The target was a flavin reductase family protein.

Target sequence: MEWPVATLSPSEKYNLITDCVVPRPIAWVTSMDATGKINIAPFSYFNIVSSEPMIVSLSVNRRLGQDGSSEQKDTALNLIHGGDCVIHIPSHDHAPAVHATGSGTPPSQAQIDALGLQFSPSQQVKTPRIDNCAVALEGRFLQHIEVAQPVVADLILVEIVHIYAADDLLHNDRVHPEPYAIAANKKP

Starting sequence of the 66-residue minibinder: GKEELIRIIQSMESIEELEEVIDAVHKIIEKLEGLQDINPFDAPLYDLMESLHAAIIARIKYLKAN

Structure prediction before any mutation:
């Protein structure tokens, strides 16, 4: 089957590209606004950009504003003015919480508690980490690129400055996570 | 269908009613956008809601100008 992209509807474009570009790792990202309010949200448009210096990318889709404007999501707003974040690699046990934090708004304290989430201080960034996640990457804003005209996403480069991995993931001096990720569709 | 819903929006004359409808549509859009980053995402429903939102914005703008 051949698909000229110009013949596809917006929903066909989304389904076809996200069906094909798999597996995708999930970045489960904490960030803070200027008042110290914690945001947590998952992203699957996430990749290594460089190992030296250690840089990853997040492509954060814009959201539709009430007035029809293209609005940045809170993670992008919290990062692009020189902020920091913690990028967590979730496990399968986190899947319900990952999806619940994908609501598009910062969770309330009651929602955080109901999800069993607790935060602990980071080592090198201001944003705290999720206490019960076995891999945490502490990062600082590096670079921002607006994607397309009109803008549809914020591509954000994050320099990683500290890595935590739980001891039970270590084997022969290597980290062995079992991440929850976006997988290929299963054949029925 | 989509065309019928758009025609209904284009026939509405109350800005207050249109503002209530766009608020409801926008809340659905926000919920869907939360899933866009981590599948599953209902792309056909999102496309419909985005089209309705745009039609409501255009109708309100027309009524305020006339």
């Amino acid at each position: 089957m051949e698909w000229p992209v110009a013949t596809l509807s917006p929903s066909e474009k989304y389904n076809l590209i996200t069906d094909c570009v798999v597996p995708r790792p999930i970045a489960w990202v904490t960030s803070m606004d200027a008042t110290g309010k914690i945001n947590i949200a998952p992203f699957s448009y996430f990749n290594i950009v460089s190992s030296e210096p250690m840089i990853v990318s997040l492509s954060v889709n814009r959201r539709l504003g009430q007035d029809g404007s293209s609005e940045q999501k809170d993670t992008a707003l919290n990062l692009i003015h020189g902020g920091d974040c913690v990028i967590h690699i979730p496990s399968h046990d986190h899947a319900p919480a990952v999806h619940a934090t994908g609501s598009g708004t910062p969770p309330s304290q009651a929602q955080i508690d109901a999800l069993g989430l607790q935060f602990s201080p980071s080592q090198q960034v201001k944003t705290p980490r999720i206490d019960n996640c076995a891999v945490a990457l502490e990062g600082r804003f590096l670079q921002h690129i607006e994607v397309a005209q009109p803008v549809v996403a914020d591509l954000i480069l994050v320099e990683i400055v500290h890595i935590y991995a739980a001891d039970d993931l270590l084997h022969n001096d290597r980290v062995h996570p079992e991440p929850y990720a976006i997988a290929a569709n299963k054949k029925p | 269908g989509k065309e019928e819903l758009i025609r209904i929006i284009q026939s509405m004359e109350s800005i207050e009613e249109l503002e209530e409808v766009i608020d409801a549509v926008h809340k659905i859009i926000e919920k869907l956008e939360g899933l866009q980053d981590i599948n599953p995402f209902d792309a056909p429903l999102y496309d419909l809601m985005e089209s309705l939102h745009a039609a409501i914005i255009a109708r309100i703008k027309y009524l305020k100008a006339n």

Every structure and effect described here was predicted by computation, and none was measured.

The first variant carried Pro44→Asp + Ile57→Leu, both in the binder's third helix. Pro44 had rested against target Ser11, and Ile57 against target Asp67. The pair was predicted to be neutral, so the starting sequence remained the working design. Asp44 hydrogen-bonded to Ser11, while Leu57 only grazed target Gln66, Asp67 and Gly68. A small polar gain may have offset looser packing.

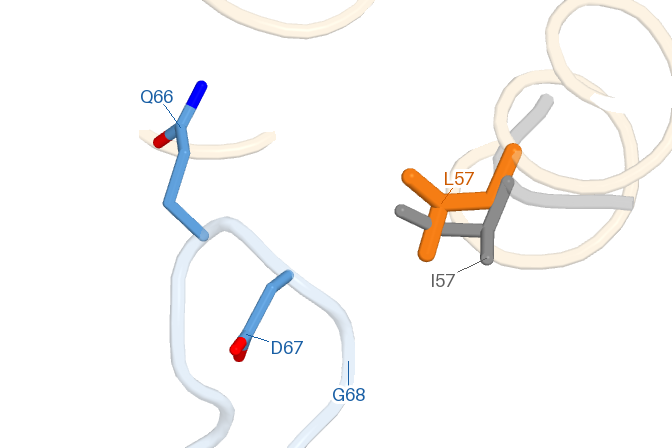
Ile57→Leu, with the old side chain in gray, the new one in orange, and target Gln66, Asp67 and Gly68 in blue. Only one of the repeated predictions is pictured each time, with dashes for its possible hydrogen bonds; a bond that most other predictions lack is treated as absent in the text.

Gly34→Gln + Gln36→Val altered the end of the second helix. Gly34 had lightly touched target Gly102, Ser103 and Gly104, and the backbone of Gln36 had hydrogen-bonded to target Tyr14. Computed binding went down sharply, and the variant was dropped. It had no reliable bound position. Crowding at position 34 or valine's poor fit to a helix could have been responsible.

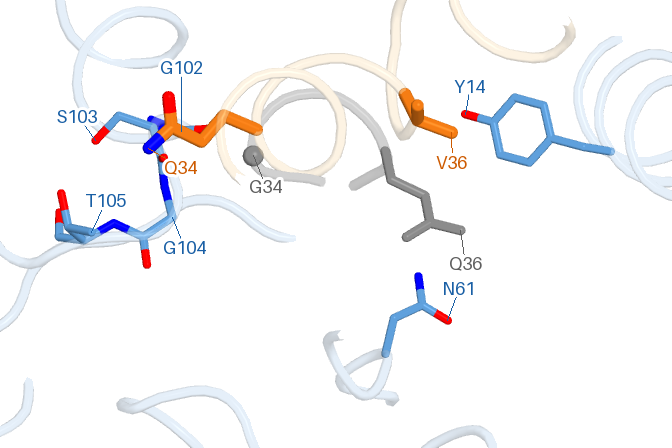
Gly34→Gln + Gln36→Val, overlaid on the earlier pose near target Tyr14, Asn61 and Gly102 to Thr105.

Next came Glu33→Leu + Gln36→Ser, in the same helix. Glu33 had lain against target Arg63, hydrogen-bonding to the backbone of target Leu64 and, through its own backbone, to target Lys73; Gln36 had bonded to target Tyr14. This variant was expected to be a much weaker binder and was set aside. Its placement was uncertain. Leucine could not supply glutamate's side-chain hydrogen bond, and serine may have loosened the helix.

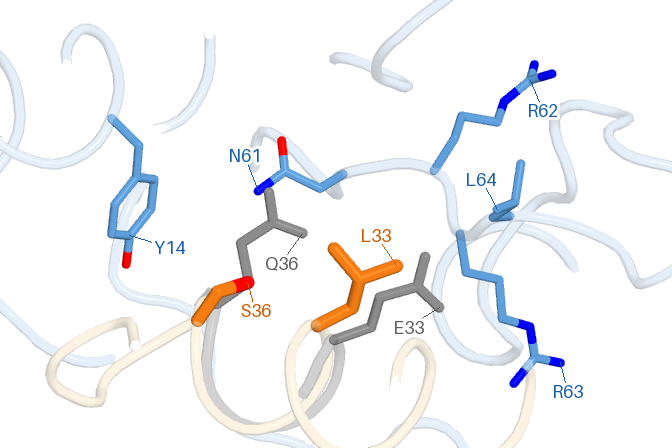
Glu33→Leu + Gln36→Ser, with target Tyr14 and Asn61 to Leu64.

Leu35→Gln changed a second-helix residue whose backbone had hydrogen-bonded to that of target Gly102. The replacement was predicted to be helpful and entered the working design. Gln35 itself hardly touched Gly102, but binder Asp37 gained packing and hydrogen bonding with target Ser44 and took over the backbone bond to target Tyr14 from binder Gln36. The benefit may therefore have been indirect, arising in the adjoining loop.

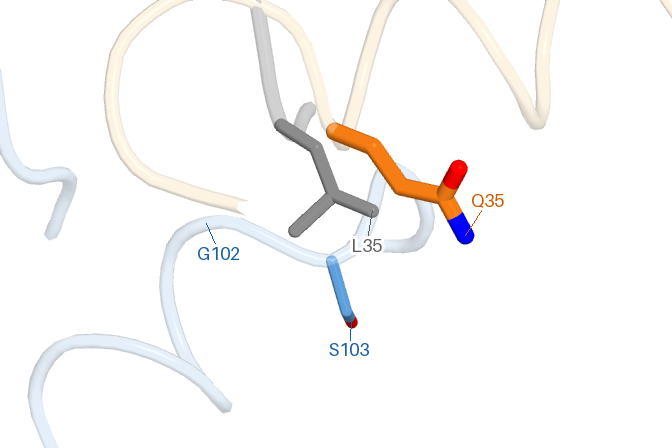
Leu35→Gln beside target Gly102 and Ser103.

Asp37→Leu lay in that loop, between the second and third helices. Aspartate had nestled against target Phe43, Ser44 and Tyr45, hydrogen-bonding to the backbone and side chain of Ser44. The replacement was predicted to be strongly deleterious and was not kept. No dependable complex emerged. Leucine, similarly branched but nonpolar, probably left the target's hydrogen-bonding groups without a partner.

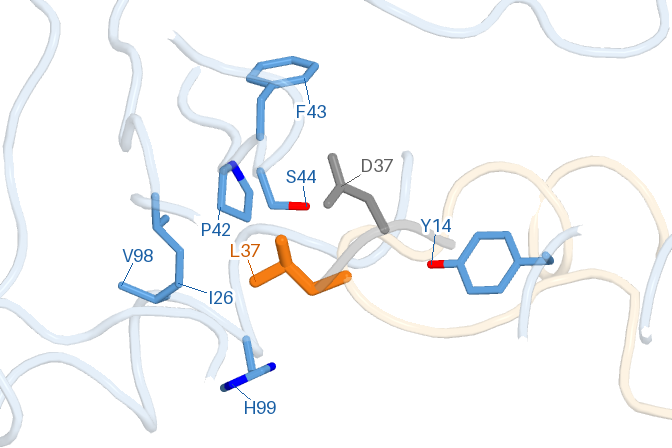
Asp37→Leu among target Tyr14, Pro42, Phe43, Ser44 and His99.

In Phe41→Lys + Asp47→Leu, loop residue Phe41 had leaned on target Tyr14. Asp47, in the third helix, had touched target Pro10 and hydrogen-bonded to target Ser11. The variant underperformed badly in silico and was discarded. It could not be placed with confidence. Losing either the aromatic packing or the polar contact might have explained this.

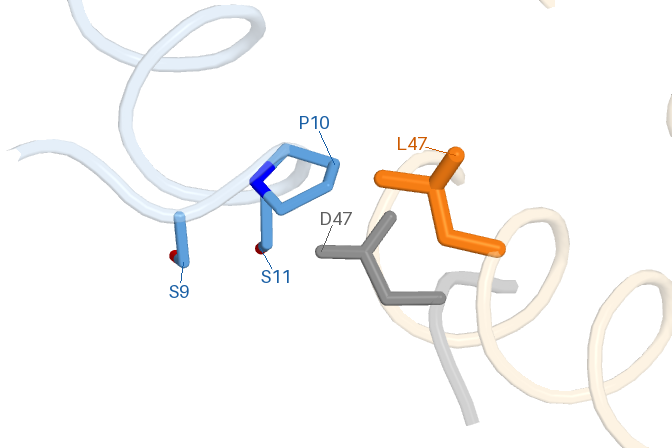
Asp47→Leu next to target Ser9, Pro10 and Ser11.

Ile29→Tyr + Asn39→Ser involved the second helix, where Ile29 had contacted target Leu64, and the loop, where Asn39 had hydrogen-bonded to target His99 and Gly102. Computed binding fell steeply, and the working design stood. With no trustworthy bound structure, the cause was unclear: tyrosine may have been too bulky beside Leu64, or serine too short to reach asparagine's partners.

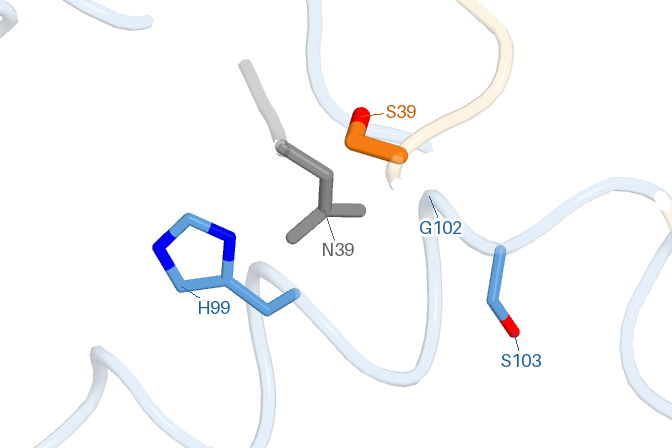
Asn39→Ser near target His99, Gly102 and Ser103.

Glu33→Met + Asn39→Tyr replaced the glutamate beside target Arg63 and Leu64 and the asparagine bonded to target His99 and Gly102. The pair was predicted to be very harmful and was rejected. Met33 still lay against Arg63 and Leu64 but made no hydrogen bond to the Leu64 backbone. Tyr39 contacted target Ile182 instead of the former partners, and binder Asp37 lost its side-chain bonds to target Ser44. Nonpolar contact apparently did not repay the lost hydrogen bonds.

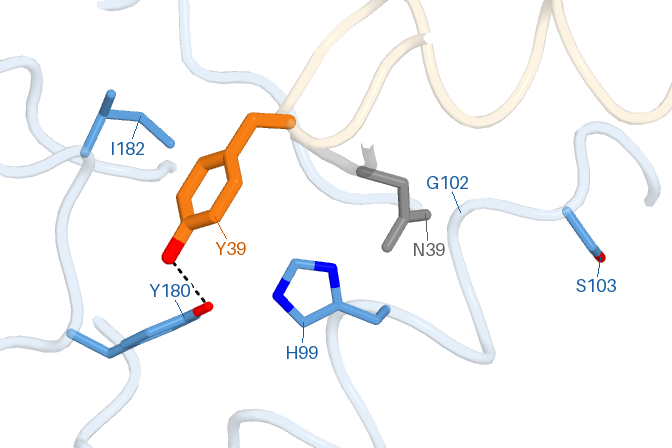
Asn39→Tyr, with target His99, Gly102, Tyr180 and Ile182.

Pro44→Asp + Glu50→Arg changed the third helix, where Pro44 had met target Ser11 and Glu50 had scarcely reached target Leu64. Computed binding went up, and both replacements were carried forward. Asp44 hydrogen-bonded to Ser11, and Arg50 settled against Leu64, presumably through the hydrocarbon part of its side chain. Binder Asp37 rearranged its bonds to target Ser44, gaining a hydrogen bond to target Asn61 and a salt bridge to target Lys73. Asp44 had already appeared in a neutral pair, which hinted at position 50 without isolating it.

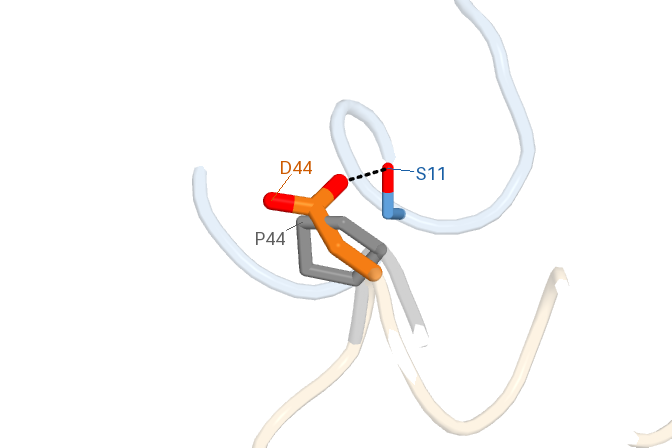
Pro44→Asp beside target Ser11.

Ile38→Arg + Phe41→Val exchanged two hydrophobic loop residues. Ile38 had sat among target Ile26, Pro42, Phe43, Ser44 and His99, and Phe41 against target Tyr14. The variant was expected to be a weaker binder and was not adopted. The binder shifted on the target, with Arg38 contacting Tyr14 and Val41 finding no steady partner. The largely nonpolar site probably disfavored a charge, and valine lacked the reach of an aromatic ring.

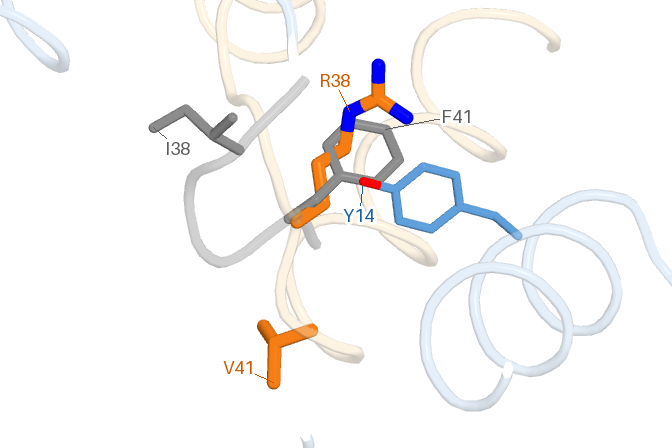
Ile38→Arg + Phe41→Val near target Tyr14, with the old binder overlaid on the new pose.

Gln35→Met changed a residue whose backbone, in the working design, bonded to that of target Gly102. It was predicted to be harmless but brought no gain, so Gln35 stayed. Met35 only brushed Gly102, and the hydrogen bonds of binder Asp37 shifted again. An amide thus seemed unnecessary here, although the contacts did not explain why both unbranched residues fared better than leucine had.

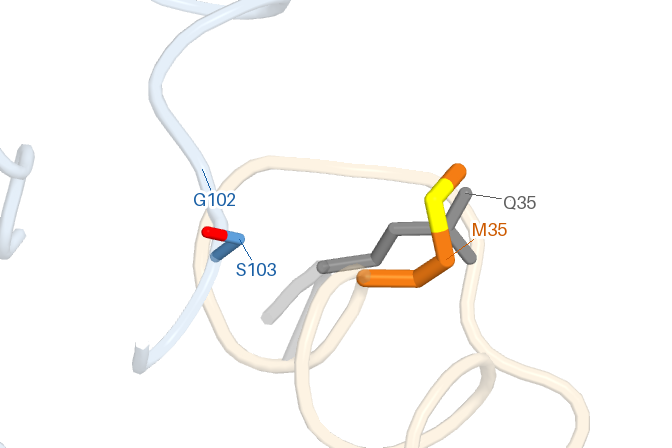
Gln35→Met alongside target Gly102 and Ser103.

Ile29→Val + Glu33→Trp altered the second helix, where Ile29 had touched target Leu64 and Glu33 had engaged target Arg63, Leu64 and Lys73. The variant underperformed in silico and was left behind. Val29 retained its contact. Trp33 spread over target Asn61, Arg62, Arg63, Lys73 and Gly104 and bonded to the Arg62 backbone, but the bond to Leu64 disappeared, as did that between binder Gln35 and target Gly102. Broader coverage seemed a poor substitute for glutamate's particular hydrogen bond.

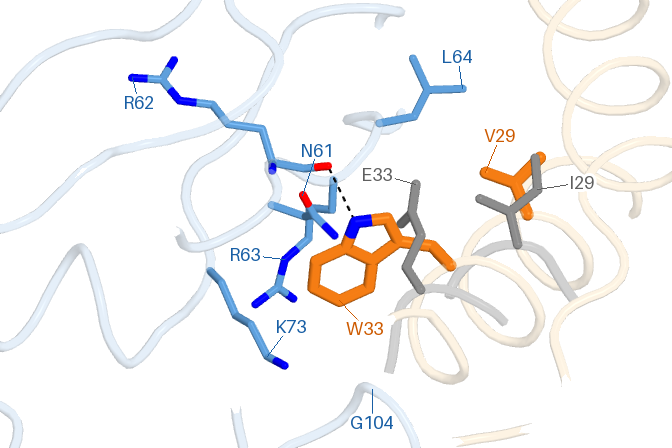
Ile29→Val + Glu33→Trp, with target Asn61 to Leu64, Lys73 and Gly104.

In His26→Leu + Ile38→Met, the binder's second-helix His26 had lain along target Gly65 and Gln66, hydrogen-bonding to Gln66 and the Leu64 backbone. Ile38 had filled the site around target Pro42, Phe43 and His99. Computed binding dropped greatly, and neither replacement was retained. Leu26 made only glancing contact, binder Asp23 lost its bond to Gln66, and Met38 kept target Ile26 and Pro42 but lost Phe43, Ser44 and His99. Both patches were probably weakened, in unknown proportion.

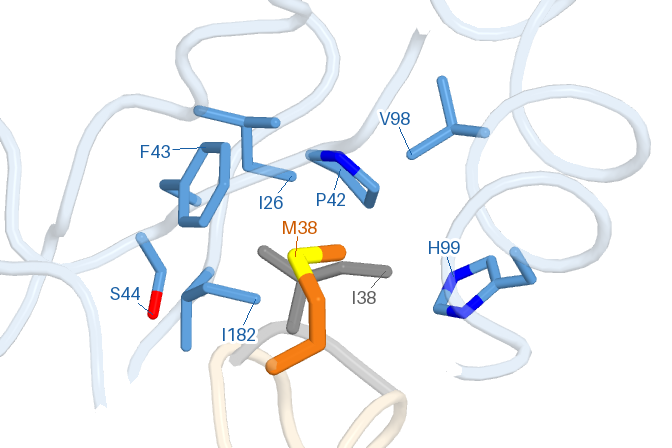
Ile38→Met among target Ile26, Pro42, Phe43, Ser44, Val98 and His99.

Gln36→Glu introduced a charge where glutamine had touched target Asn61 and bonded through its backbone to target Tyr14. The effect was predicted to be neutral, leaving the working design unchanged. Glu36 hydrogen-bonded to Asn61 and rested against Tyr14, suggesting that a side chain of similar shape could serve the same neighbors.

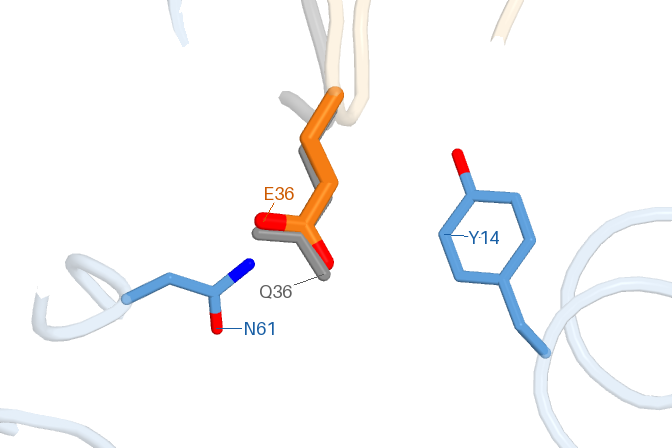
Gln36→Glu, with target Tyr14 and Asn61.

Gln36→Glu + His53→Phe combined that replacement with one in the third helix, where His53 had contacted target Leu64 and hydrogen-bonded to the backbone of target Gln66. Computed binding stayed about level, and the pair was not taken up. Glu36 again bonded to target Asn61. Phe53 lay against target Leu64, Gln66 and Gly68, while binder His26 lost its bonds to Gln66. Wider ring packing may have balanced the polar losses.

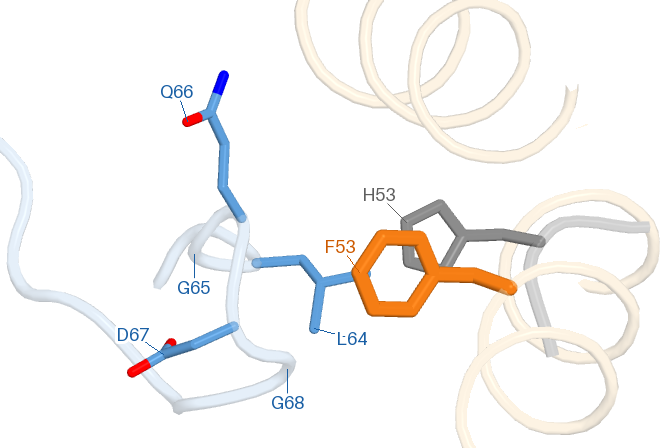
His53→Phe beside target Leu64 to Gly68.

Gly34→Ser + Asn39→Thr changed residues that were only lightly engaged in this working design, Gly34 near target Lys73 and Gly102 to Gly104, and Asn39 near target His99. The pair was predicted to be harmless, though no improvement, and was not kept. Ser34 touched target Ser103, and the Thr39 backbone bonded to target Tyr14. Neither glycine nor asparagine thus appeared indispensable when these compact polar residues stood in.

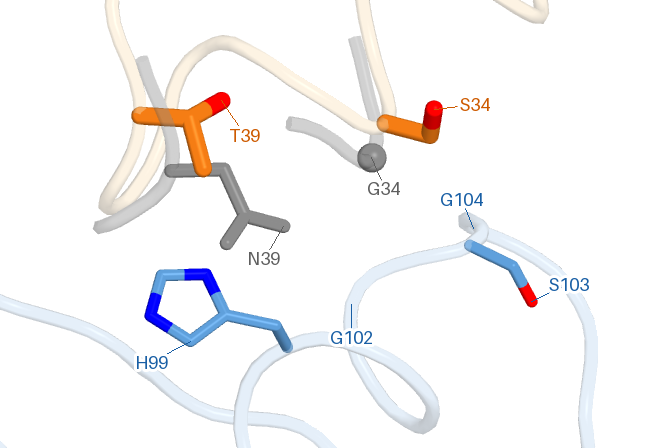
Gly34→Ser + Asn39→Thr near target His99 and Gly102 to Gly104.

Ile29→Val + Lys31→Ala shortened two second-helix side chains. Ile29 had met target Leu64, and Lys31 had skimmed target Ser103 and Gly104. The variant roughly matched the working design in silico and did not displace it. Val29 still reached Leu64, and Ala31 remained peripheral. This tolerance of valine suggested that tryptophan had caused the earlier decline with Ile29→Val + Glu33→Trp.

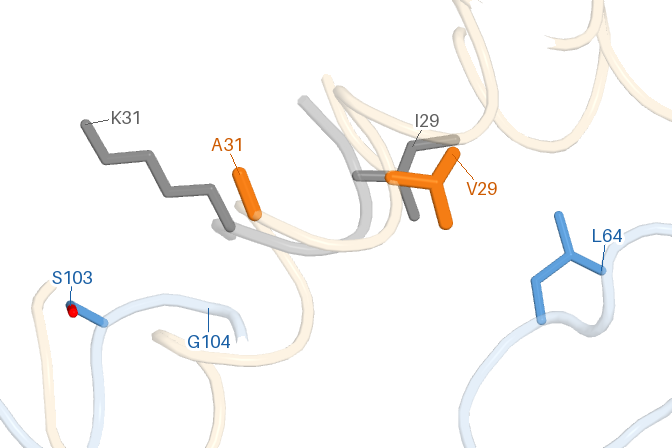
Ile29→Val + Lys31→Ala, with target Leu64, Ser103 and Gly104.

Arg50→Leu + Ile57→Leu lay in the third helix, where Arg50 had rested on target Leu64 and Ile57 on target Asp67. The pair was predicted to be beneficial and joined the working design. Both leucines kept those partners, and binder Asp37 regained side-chain bonds to target Ser44 while losing its bond to target Asn61. Leu50 plausibly suited the nonpolar Leu64 better than a charged residue did. The earlier neutral pair containing Leu57 fitted that reading, but neither replacement was tested alone.

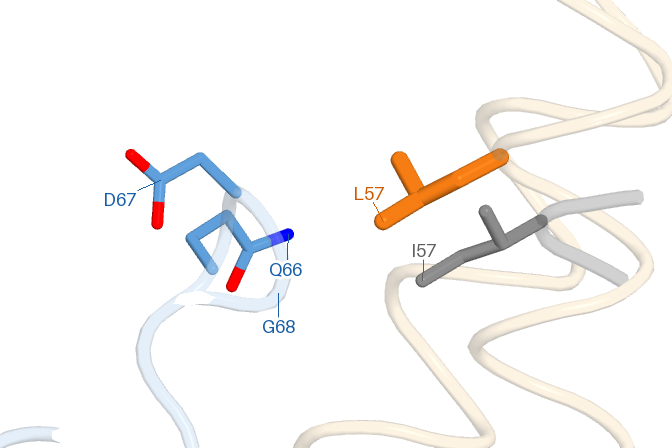
Ile57→Leu near target Gln66, Asp67 and Gly68.

This variant was the best overall and was expected to be a much stronger binder than the start, from which it differed by Leu35→Gln + Pro44→Asp + Glu50→Leu + Ile57→Leu.

Final sequence: GKEELIRIIQSMESIEELEEVIDAVHKIIEKLEGQQDINPFDADLYDLMLSLHAAILARIKYLKAN

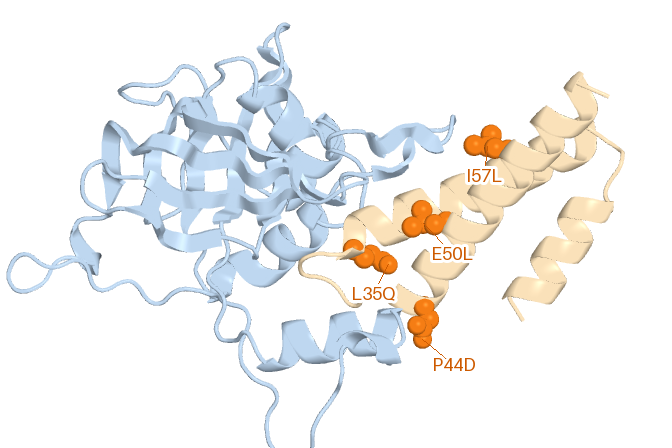
The final complex, with the target in pale blue, the binder in pale orange, and side chains that differ from the start as orange spheres.

The predictions favored a binder with a closely fitted loop and supporting contacts from the helices on either side. The clearest preference was for Asp37, hydrogen-bonded to target Ser44. Evidence from paired replacements also favored hydrophobic Ile38 against target Pro42, Val98 and His99, asparagine or threonine at binder position 39, and aromatic Phe41 against target Tyr14. Around target Leu64, the preferred binder combined hydrogen bonds to the target backbone from His26 and Glu33 with packing from isoleucine or valine at 29, leucine at 50 and a ring at 53. Near target Pro10 and Ser11 it carried Asp44 and Asp47, and at position 35 glutamine was preferred to leucine, with methionine about as good as glutamine.

The predictions tolerated modest changes at binder positions 31, 34, 36 and 57. They argued most directly against leucine at 37. Less certainly, because the replacements came in pairs, they disfavored nonpolar residues at 26, 33 and 47, large ones at 29, 34 and 39, short ones at 36, arginine or methionine at 38, and loss of the ring at 41.